# A nanobody at the surface of HapK

The starting design was a 114-residue nanobody, modelled against the REDY-like protein HapK from Phyllobacteriaceae. Every structure and every verdict on binding here came from computation, and none was measured.

The target sequence: MSPTRTEATMRRMLVFFSLKPETDPKAYEEWARTVDIPEVNAFDSVASFTVHRCASTVGDKPSPHDYVEILDVSDPQAFDEDLVSDTMKALARDFAQYAEPPAFVWTEPL

The starting nanobody: QVQLVETGGGLVQPGGSLRLSCTASGFTFSSNVMTWYRQAPGKQRELVAVISSSGGTTNYTDSVRGRFTISRDNTKNMVYLQMNSLKPEDTAVYYCNVILDNSWGQGTQVTVSS

Modelled complex:
Amino acid sequence: MSPTRTEATMRRMLVFFSLKPETDPKAYEEWARTVDIPEVNAFDSVASFTVHRCASTVGDKPSPHDYVEILDVSDPQAFDEDLVSDTMKALARDFAQYAEPPAFVWTEPL
Amino acid sequence: QVQLVETGGGLVQPGGSLRLSCTASGFTFSSNVMTWYRQAPGKQRELVAVISSSGGTTNYTDSVRGRFTISRDNTKNMVYLQMNSLKPEDTAVYYCNVILDNSWGQGTQVTVSS
Repeated sequence: MSPTRTEATMRRMLVFFSLKPETDPKAYEEWARTVDIPEVNAFDSVASFTVHRCASTVGDKPSPHDYVEILDVSDPQAFDEDLVSDTMKALARDFAQYAEPPAFVWTEPL
Repeated sequence: QVQLVETGGGLVQPGGSLRLSCTASGFTFSSNVMTWYRQAPGKQRELVAVISSSGGTTNYTDSVRGRFTISRDNTKNMVYLQMNSLKPEDTAVYYCNVILDNSWGQGTQVTVSS
């Protein structure tokens, strides 16, 4: 018996990053709201993509990263093709002008 | 124990060709999108080429399109970069990697000079 497509194929990626010292956070966030978030969410392989500014830790210590992205991939095989697309290439190039190299982490539910 | 070893770099005159190779081990190569990046002195590392896990789809940075060809052999766990019509601005250390991975090896030096 096969699991449902949504439950069996869903993969969540977390993306941790910080901005370059010279980056204006308002400029990055405007680009993220108007370009990155809409364009990544437009891929059929992507169920959800959100970007979160890390506010503070519980206990008010500095966060180790400025931002986290949460990417839910509903079709991992199609997502591999989307990673090769002109759209993803342009997004990655623009992102790299704002931010230090991120850490990309696939996760699995317990 | 993921290992990616780049070879094939060297000194070549403008207009020349080189073929870079990357030998991969320690992971399921055929399930991963593979990349070539390069880094010139004083510049940020930049994407050069990307190839889907099956090898069916490729993409390139604009400055190398039509001159460079990425390919892969999933039976040998290898990825290649054929570089034709080389220009001095192609001078860089070239790295292969799994897409989105941020750990880099030594790379292979390509120098295009007369």

Residues are numbered sequentially along each chain, rather than by an antibody scheme.

The nanobody sat across a largely helical stretch of HapK and the strands beside it. In CDR1, V33 rested against the target's D80. In CDR2, V50, T57 and N59 gathered around the target's V84, and T57 also made a hydrogen bond to E81. The framework met the target's K89 through a backbone hydrogen bond from Y60 and a salt bridge from D62, with the like-charged R65 nearby.

In CDR3, I99 lay against the target's L83, and L100 against M13 and F104. The nanobody's N102 was hydrogen-bonded to the backbone of the target's P102. Each candidate was built on the current lead and compared with it, beginning with this design.

## CDR2 and the helical face

The first candidate changed N to M at position 59, and it was predicted to be strongly deleterious. In the current lead, this CDR2 asparagine lay against the target's V84 and K89, with hydrogen bonds to D86, K89 and the backbone of V84. With methionine, the nanobody could not be placed reliably. An amide can both donate and accept hydrogen bonds, which methionine does little to replace, so losing that polar network was the likely cause.

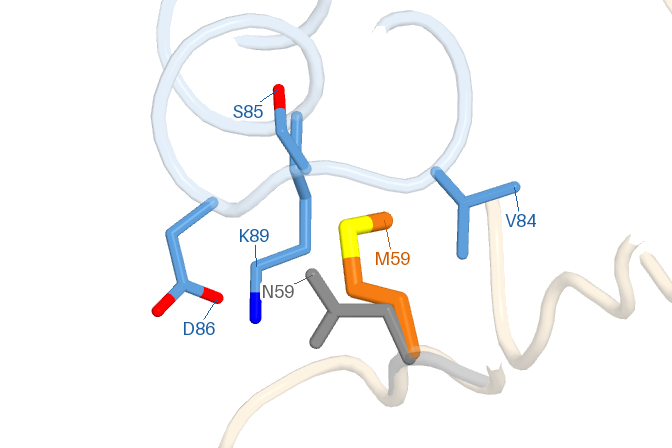
N to M at position 59, laid onto the earlier pose near the target's V84, S85, D86 and K89, with the old side chain gray, the new one orange and target residues blue. Each close-up shows one of several predicted models, with close polar atoms joined by dashes; only those that persist from model to model count as bonds in the text.

Next came S to D at position 52 together with N to W at position 102, a pair that underperformed badly in silico. S52, in CDR2, had only grazed the target's E81 and V84, while N102 had bonded to the target's backbone at P102. The candidate gave no dependable binding geometry. It brought a negative charge toward an acidic surface and exchanged a small amide for a large ring, but the blame could not be divided between the two.

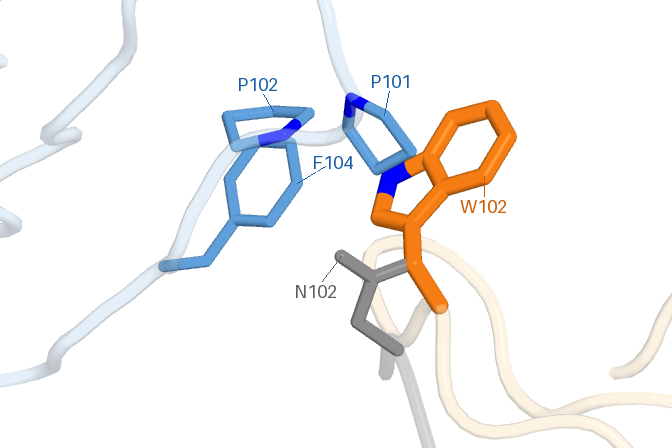
N to W at position 102, with the target's P101, P102 and F104.

A single substitution, S to Y at position 52, was expected to reduce affinity sharply. The serine's faint contact with the target's E81 and V84 might have suggested room to grow, yet the tyrosine left the complex without a settled arrangement. The gap beside the helix was probably too narrow for an aromatic ring.

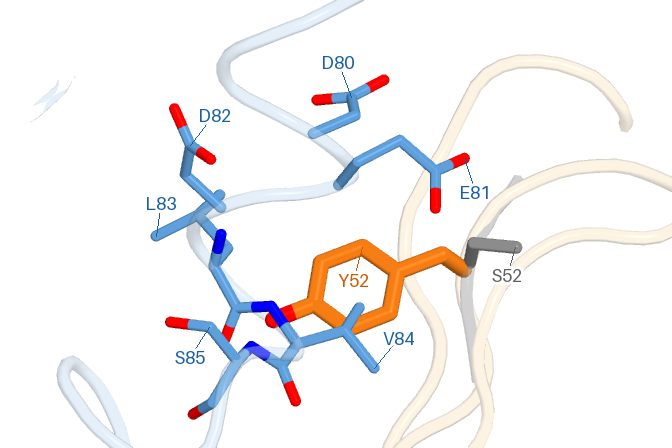
S to Y at position 52, laid onto the earlier pose beside the target's D80 through S85.

## CDR3 and its surroundings

Changing L to F at position 100 was expected to enhance affinity. The leucine in CDR3 had reached the target's strand residues M13 and F104. Phenylalanine kept those partners and extended to F79 and L83 on the helix, so its broad, nonpolar ring appeared to fill this hydrophobic patch more completely. Over in CDR2, the backbone of S53 also gained a hydrogen bond to the target's D80. This candidate became the current lead.

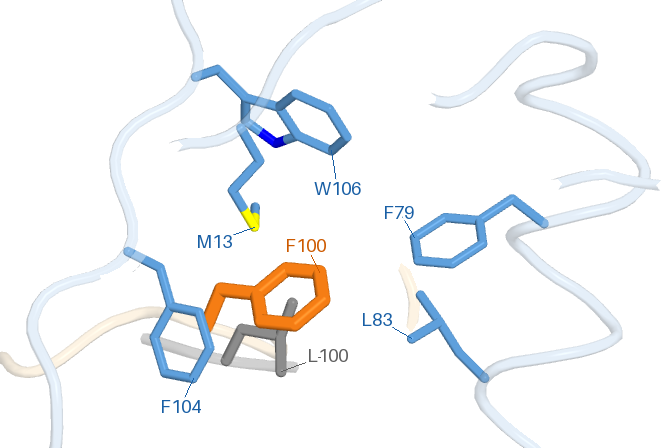
L to F at position 100, among the target's M13, F79, L83, F104 and W106.

The following candidate combined S to N at position 54 with I to V at position 99, and it outperformed the current lead in silico. At 54, in CDR2, serine and asparagine alike only brushed the target's E81. At 99, in CDR3, the shorter valine retained just a trace of the isoleucine's contact with L83. These contacts did not explain the gain, and neither substitution could be credited alone. Both were carried forward in the current lead.

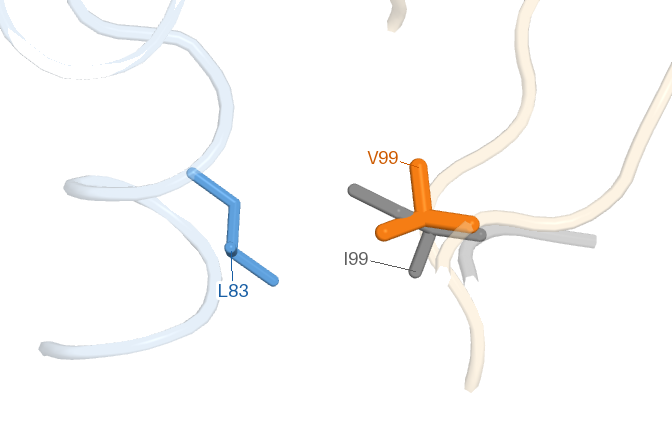
I to V at position 99, next to the target's L83.

## Around D80, and along the CDR3 edge

S to Y at position 52 was tried again on this new background, where it was predicted to be highly deleterious. The serine now lightly touched the target's D80 as well as E81 and V84. With tyrosine, the placement was once more uncertain, which strengthened the inference that this spot had little room for a ring.

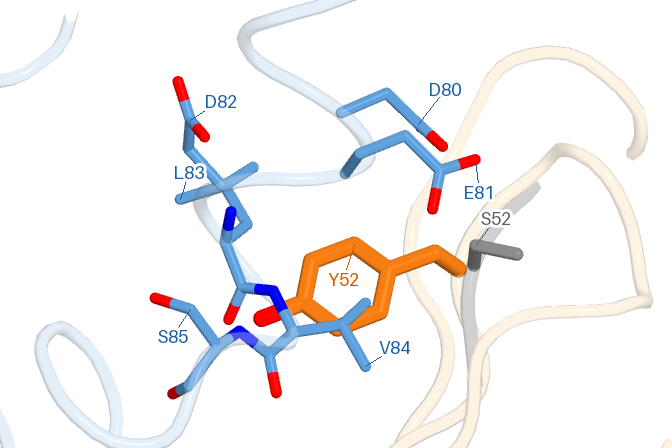
S to Y at position 52, overlaid on the earlier pose along the target's D80 through S85.

On its own, S to D at position 52 underperformed in silico. Aspartate made firmer contact with the target's D80 than serine had, but it set its negative charge close to E81, and the backbone hydrogen bond from the nanobody's S53 to D80 disappeared. The side chain seemed to fit the space while carrying an unsuitable charge for these acidic neighbours.

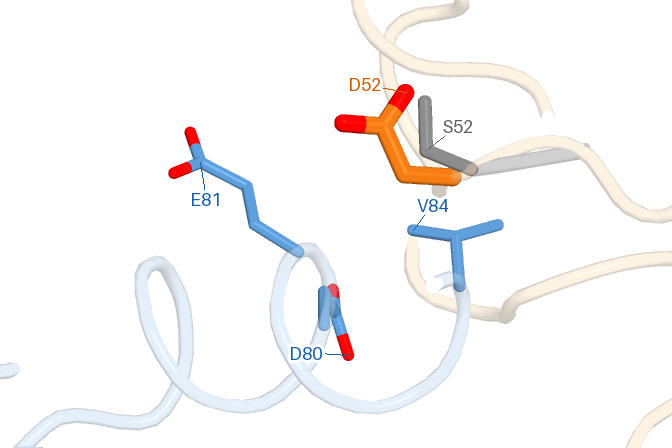
S to D at position 52, facing the target's D80, E81 and V84.

In CDR3, N to I at position 102 was expected to reduce affinity substantially. In the current lead, the asparagine only skimmed the target's P101, and isoleucine skimmed both P101 and P102. So small a change in contacts did not account for so large a loss. One possibility was that a polar side chain better suited this loop edge, where the starting design had found a backbone hydrogen bond.

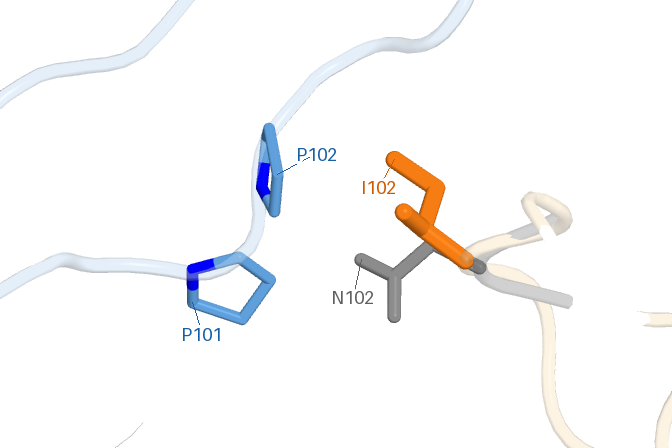
N to I at position 102, beside the target's P101 and P102.

The candidate with S to F at position 53 fell far behind the current lead in silico. This CDR2 serine had been hydrogen-bonded to the target's D80 through both its backbone and its side chain. Phenylalanine leaned against Q77 and D80 but kept neither bond. A nonpolar ring was apparently a poor exchange for a hydroxyl that could pair with the carboxylate.

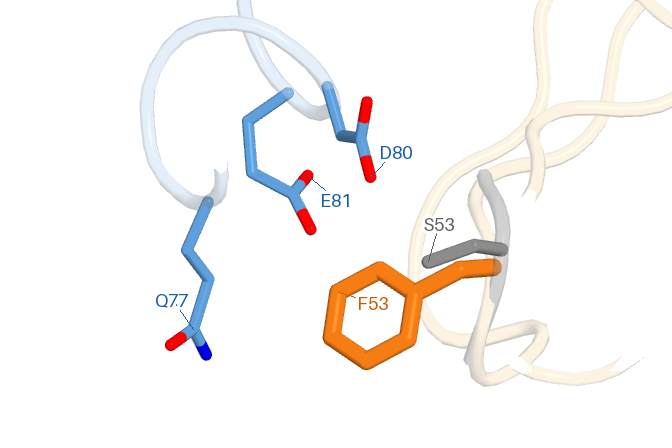
S to F at position 53, near the target's Q77, D80 and E81.

## The hydrophobic patch and CDR1

F to P at position 100 was predicted to be severely deleterious. The phenylalanine had spanned the target's M13, F79, L83 and F104, whereas the proline variant yielded no trustworthy model of the complex. Proline is much smaller and restricts the backbone, so it may have both emptied the patch and distorted CDR3.

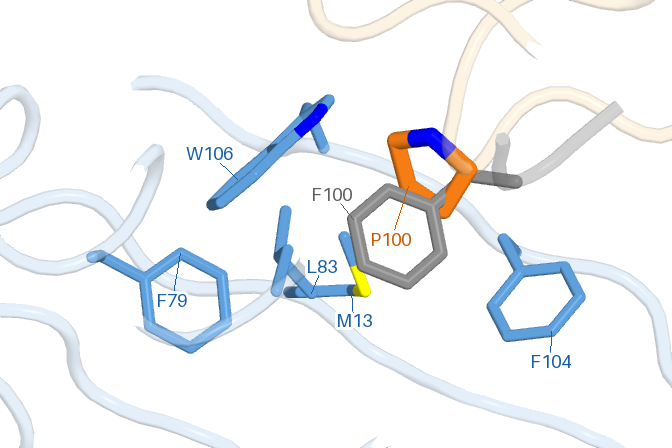
F to P at position 100, with the target's M13, F79, L83, F104 and W106.

In CDR1, V to I at position 33 was expected to reduce affinity. Valine sat against the target's D80 and L83, and isoleucine met the same residues. The contacts gave no clear explanation, although an extra carbon that found no new partner may have crowded an already close fit.

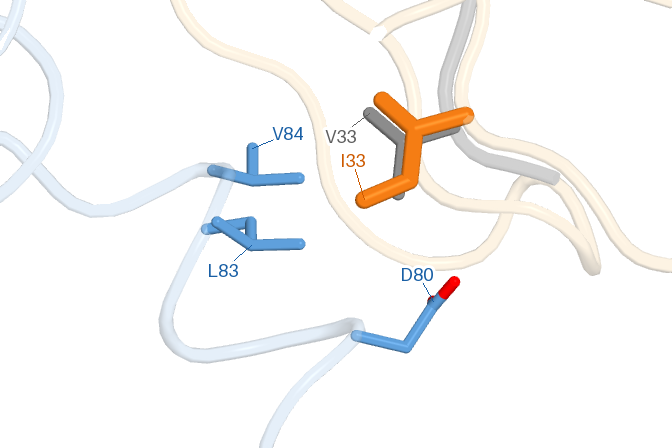
V to I at position 33, by the target's D80, L83 and V84.

Pairing V to G at position 33 with F to A at position 100 produced a candidate that underperformed by a wide margin in silico. The nanobody gave up the valine that met the target's D80 and L83, along with the ring that covered M13, F79, L83 and F104. No reliable binding mode emerged. The loss of so much nonpolar surface was a plausible cause, though the share of each substitution remained unknown.

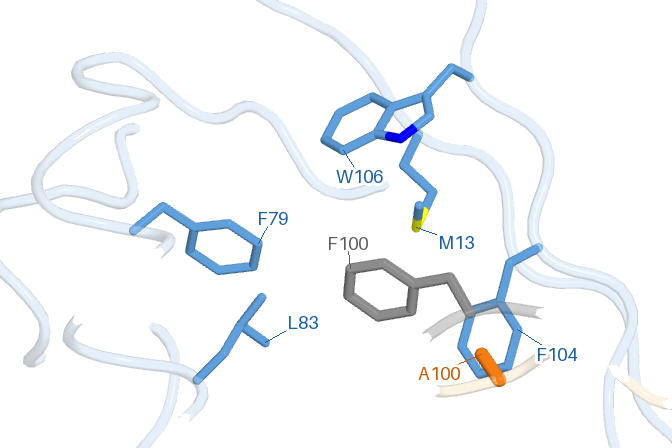
F to A at position 100, laid onto the earlier pose among the target's M13, F79, L83, F104 and W106.

With V to M at position 33, affinity was expected to drop steeply. In place of valine's contact with the target's D80 and L83, the model offered no convincing position for the nanobody. Methionine is also hydrophobic, but longer and more flexible. Taken with the isoleucine result, this suggested that the site called for a compact side chain.

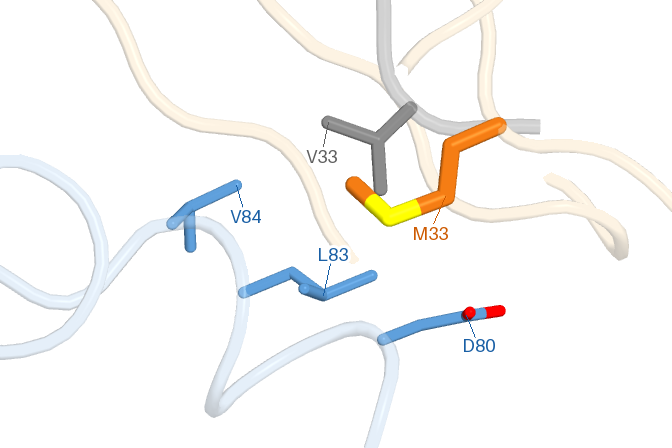
V to M at position 33, near the target's D80, L83 and V84.

Also in CDR1, S to E at position 31 was predicted to be neutral. Serine and glutamate both made only glancing contact with the target's D80. The position probably lay far enough toward solvent for the added charge to matter little. The current lead kept its serine.

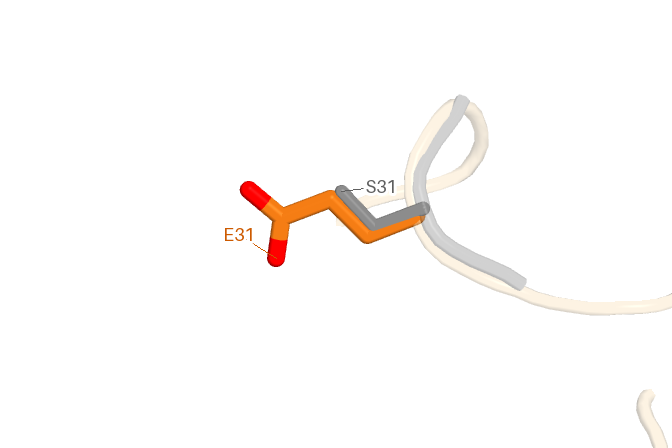
S to E at position 31, with no target residue close enough to be drawn.

## Side chains in CDR3 and CDR2

F to Y at position 100 was predicted to be strongly deleterious. Tyrosine still lay against the target's M13, L83 and F104, but it lost phenylalanine's contact with F79. The nanobody's D62 regained a salt bridge to K89, which did not make up the difference. The added hydroxyl probably fitted poorly in these nonpolar surroundings, where burying it without a partner would be costly.

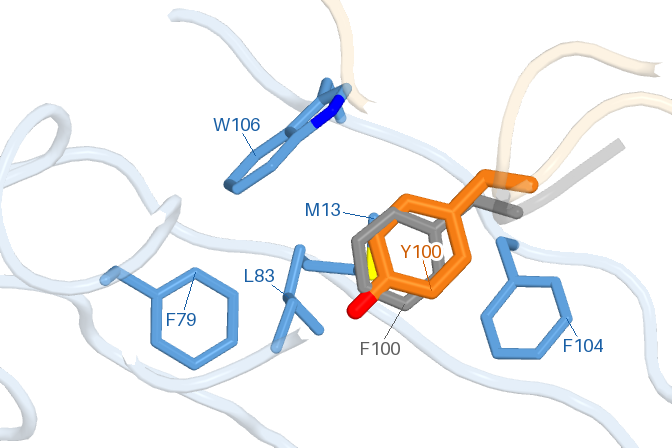
F to Y at position 100, among the target's M13, F79, L83, F104 and W106.

The candidate carrying N to Y at position 102 underperformed in silico, though by less than the isoleucine variant had. Where asparagine had just reached the target's P101, tyrosine lay across P101, P102 and F104. That extra contact may have offset part of the cost of losing the amide, but a broader footprint did not make a better design.

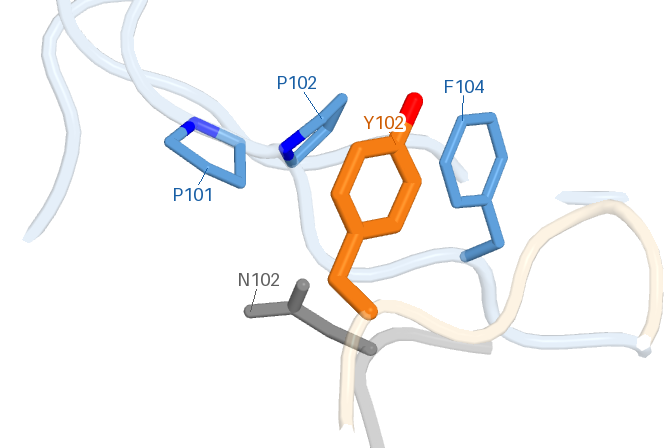
N to Y at position 102, against the target's P101, P102 and F104.

Changing S to N at position 52 was predicted to be beneficial. Serine had only grazed the target's D80, E81 and V84, while asparagine settled against D80 and formed a hydrogen bond with it. Asparagine is far smaller than tyrosine and about the size of aspartate, but it is uncharged and can donate a hydrogen bond to a carboxylate. That combination probably explained why it suited the site when the other two had not. It was kept in the current lead.

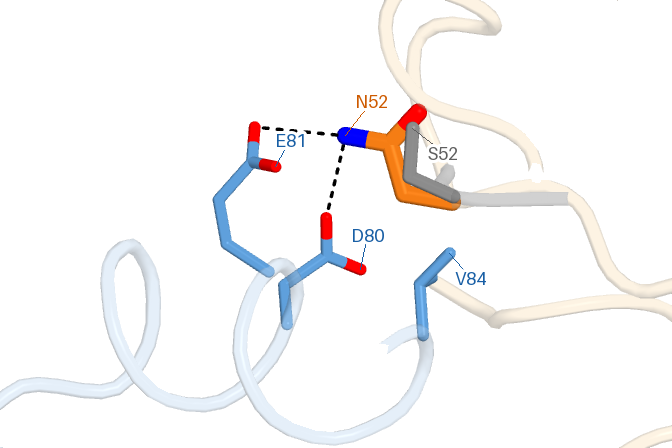
S to N at position 52, facing the target's D80, E81 and V84.

## The interface as a whole

The best design overall carried S to N at position 52, S to N at position 54, I to V at position 99 and L to F at position 100. It far outperformed the starting nanobody in silico, and its interface was modelled with confidence.

Its sequence: QVQLVETGGGLVQPGGSLRLSCTASGFTFSSNVMTWYRQAPGKQRELVAVINSNGGTTNYTDSVRGRFTISRDNTKNMVYLQMNSLKPEDTAVYYCNVVFDNSWGQGTQVTVSS

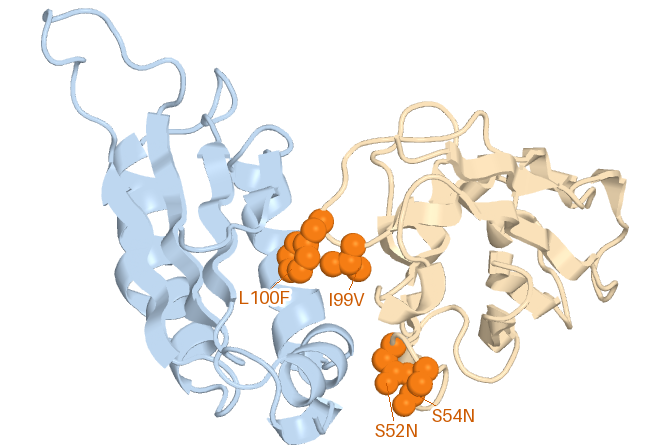
The whole final complex, with the target pale blue, the nanobody pale orange and the side chains that differ from the start as orange spheres.

The predictions favored a binder that filled the target's hydrophobic patch of M13, F79, L83 and F104 with phenylalanine at position 100. Leucine served less well there, and tyrosine and proline fared far worse. Against the target's D80 and L83, they favored a compact valine at position 33 over isoleucine or methionine.

Along the acidic helix, they favored small, neutral hydrogen-bond donors, with the nanobody's N52 and S53 engaging D80. Aromatic rings at either position, and a negative charge at 52, were choices to avoid. Asparagine was also preferred at 59, where it bonded to the target's D86 and the backbone of V84, and at 102, where it again bonded to the backbone of the target's P102 in the final model.

The nanobody's V50 and T57 covered the target's V84, T57 bonded to E81, and L47 and the Y60 backbone met K89, though none of these was varied. Position 31 tolerated a glutamate. Overall, the predictions favored a nonpolar aromatic anchor in the patch, with compact side chains and well-matched hydrogen bonds around it.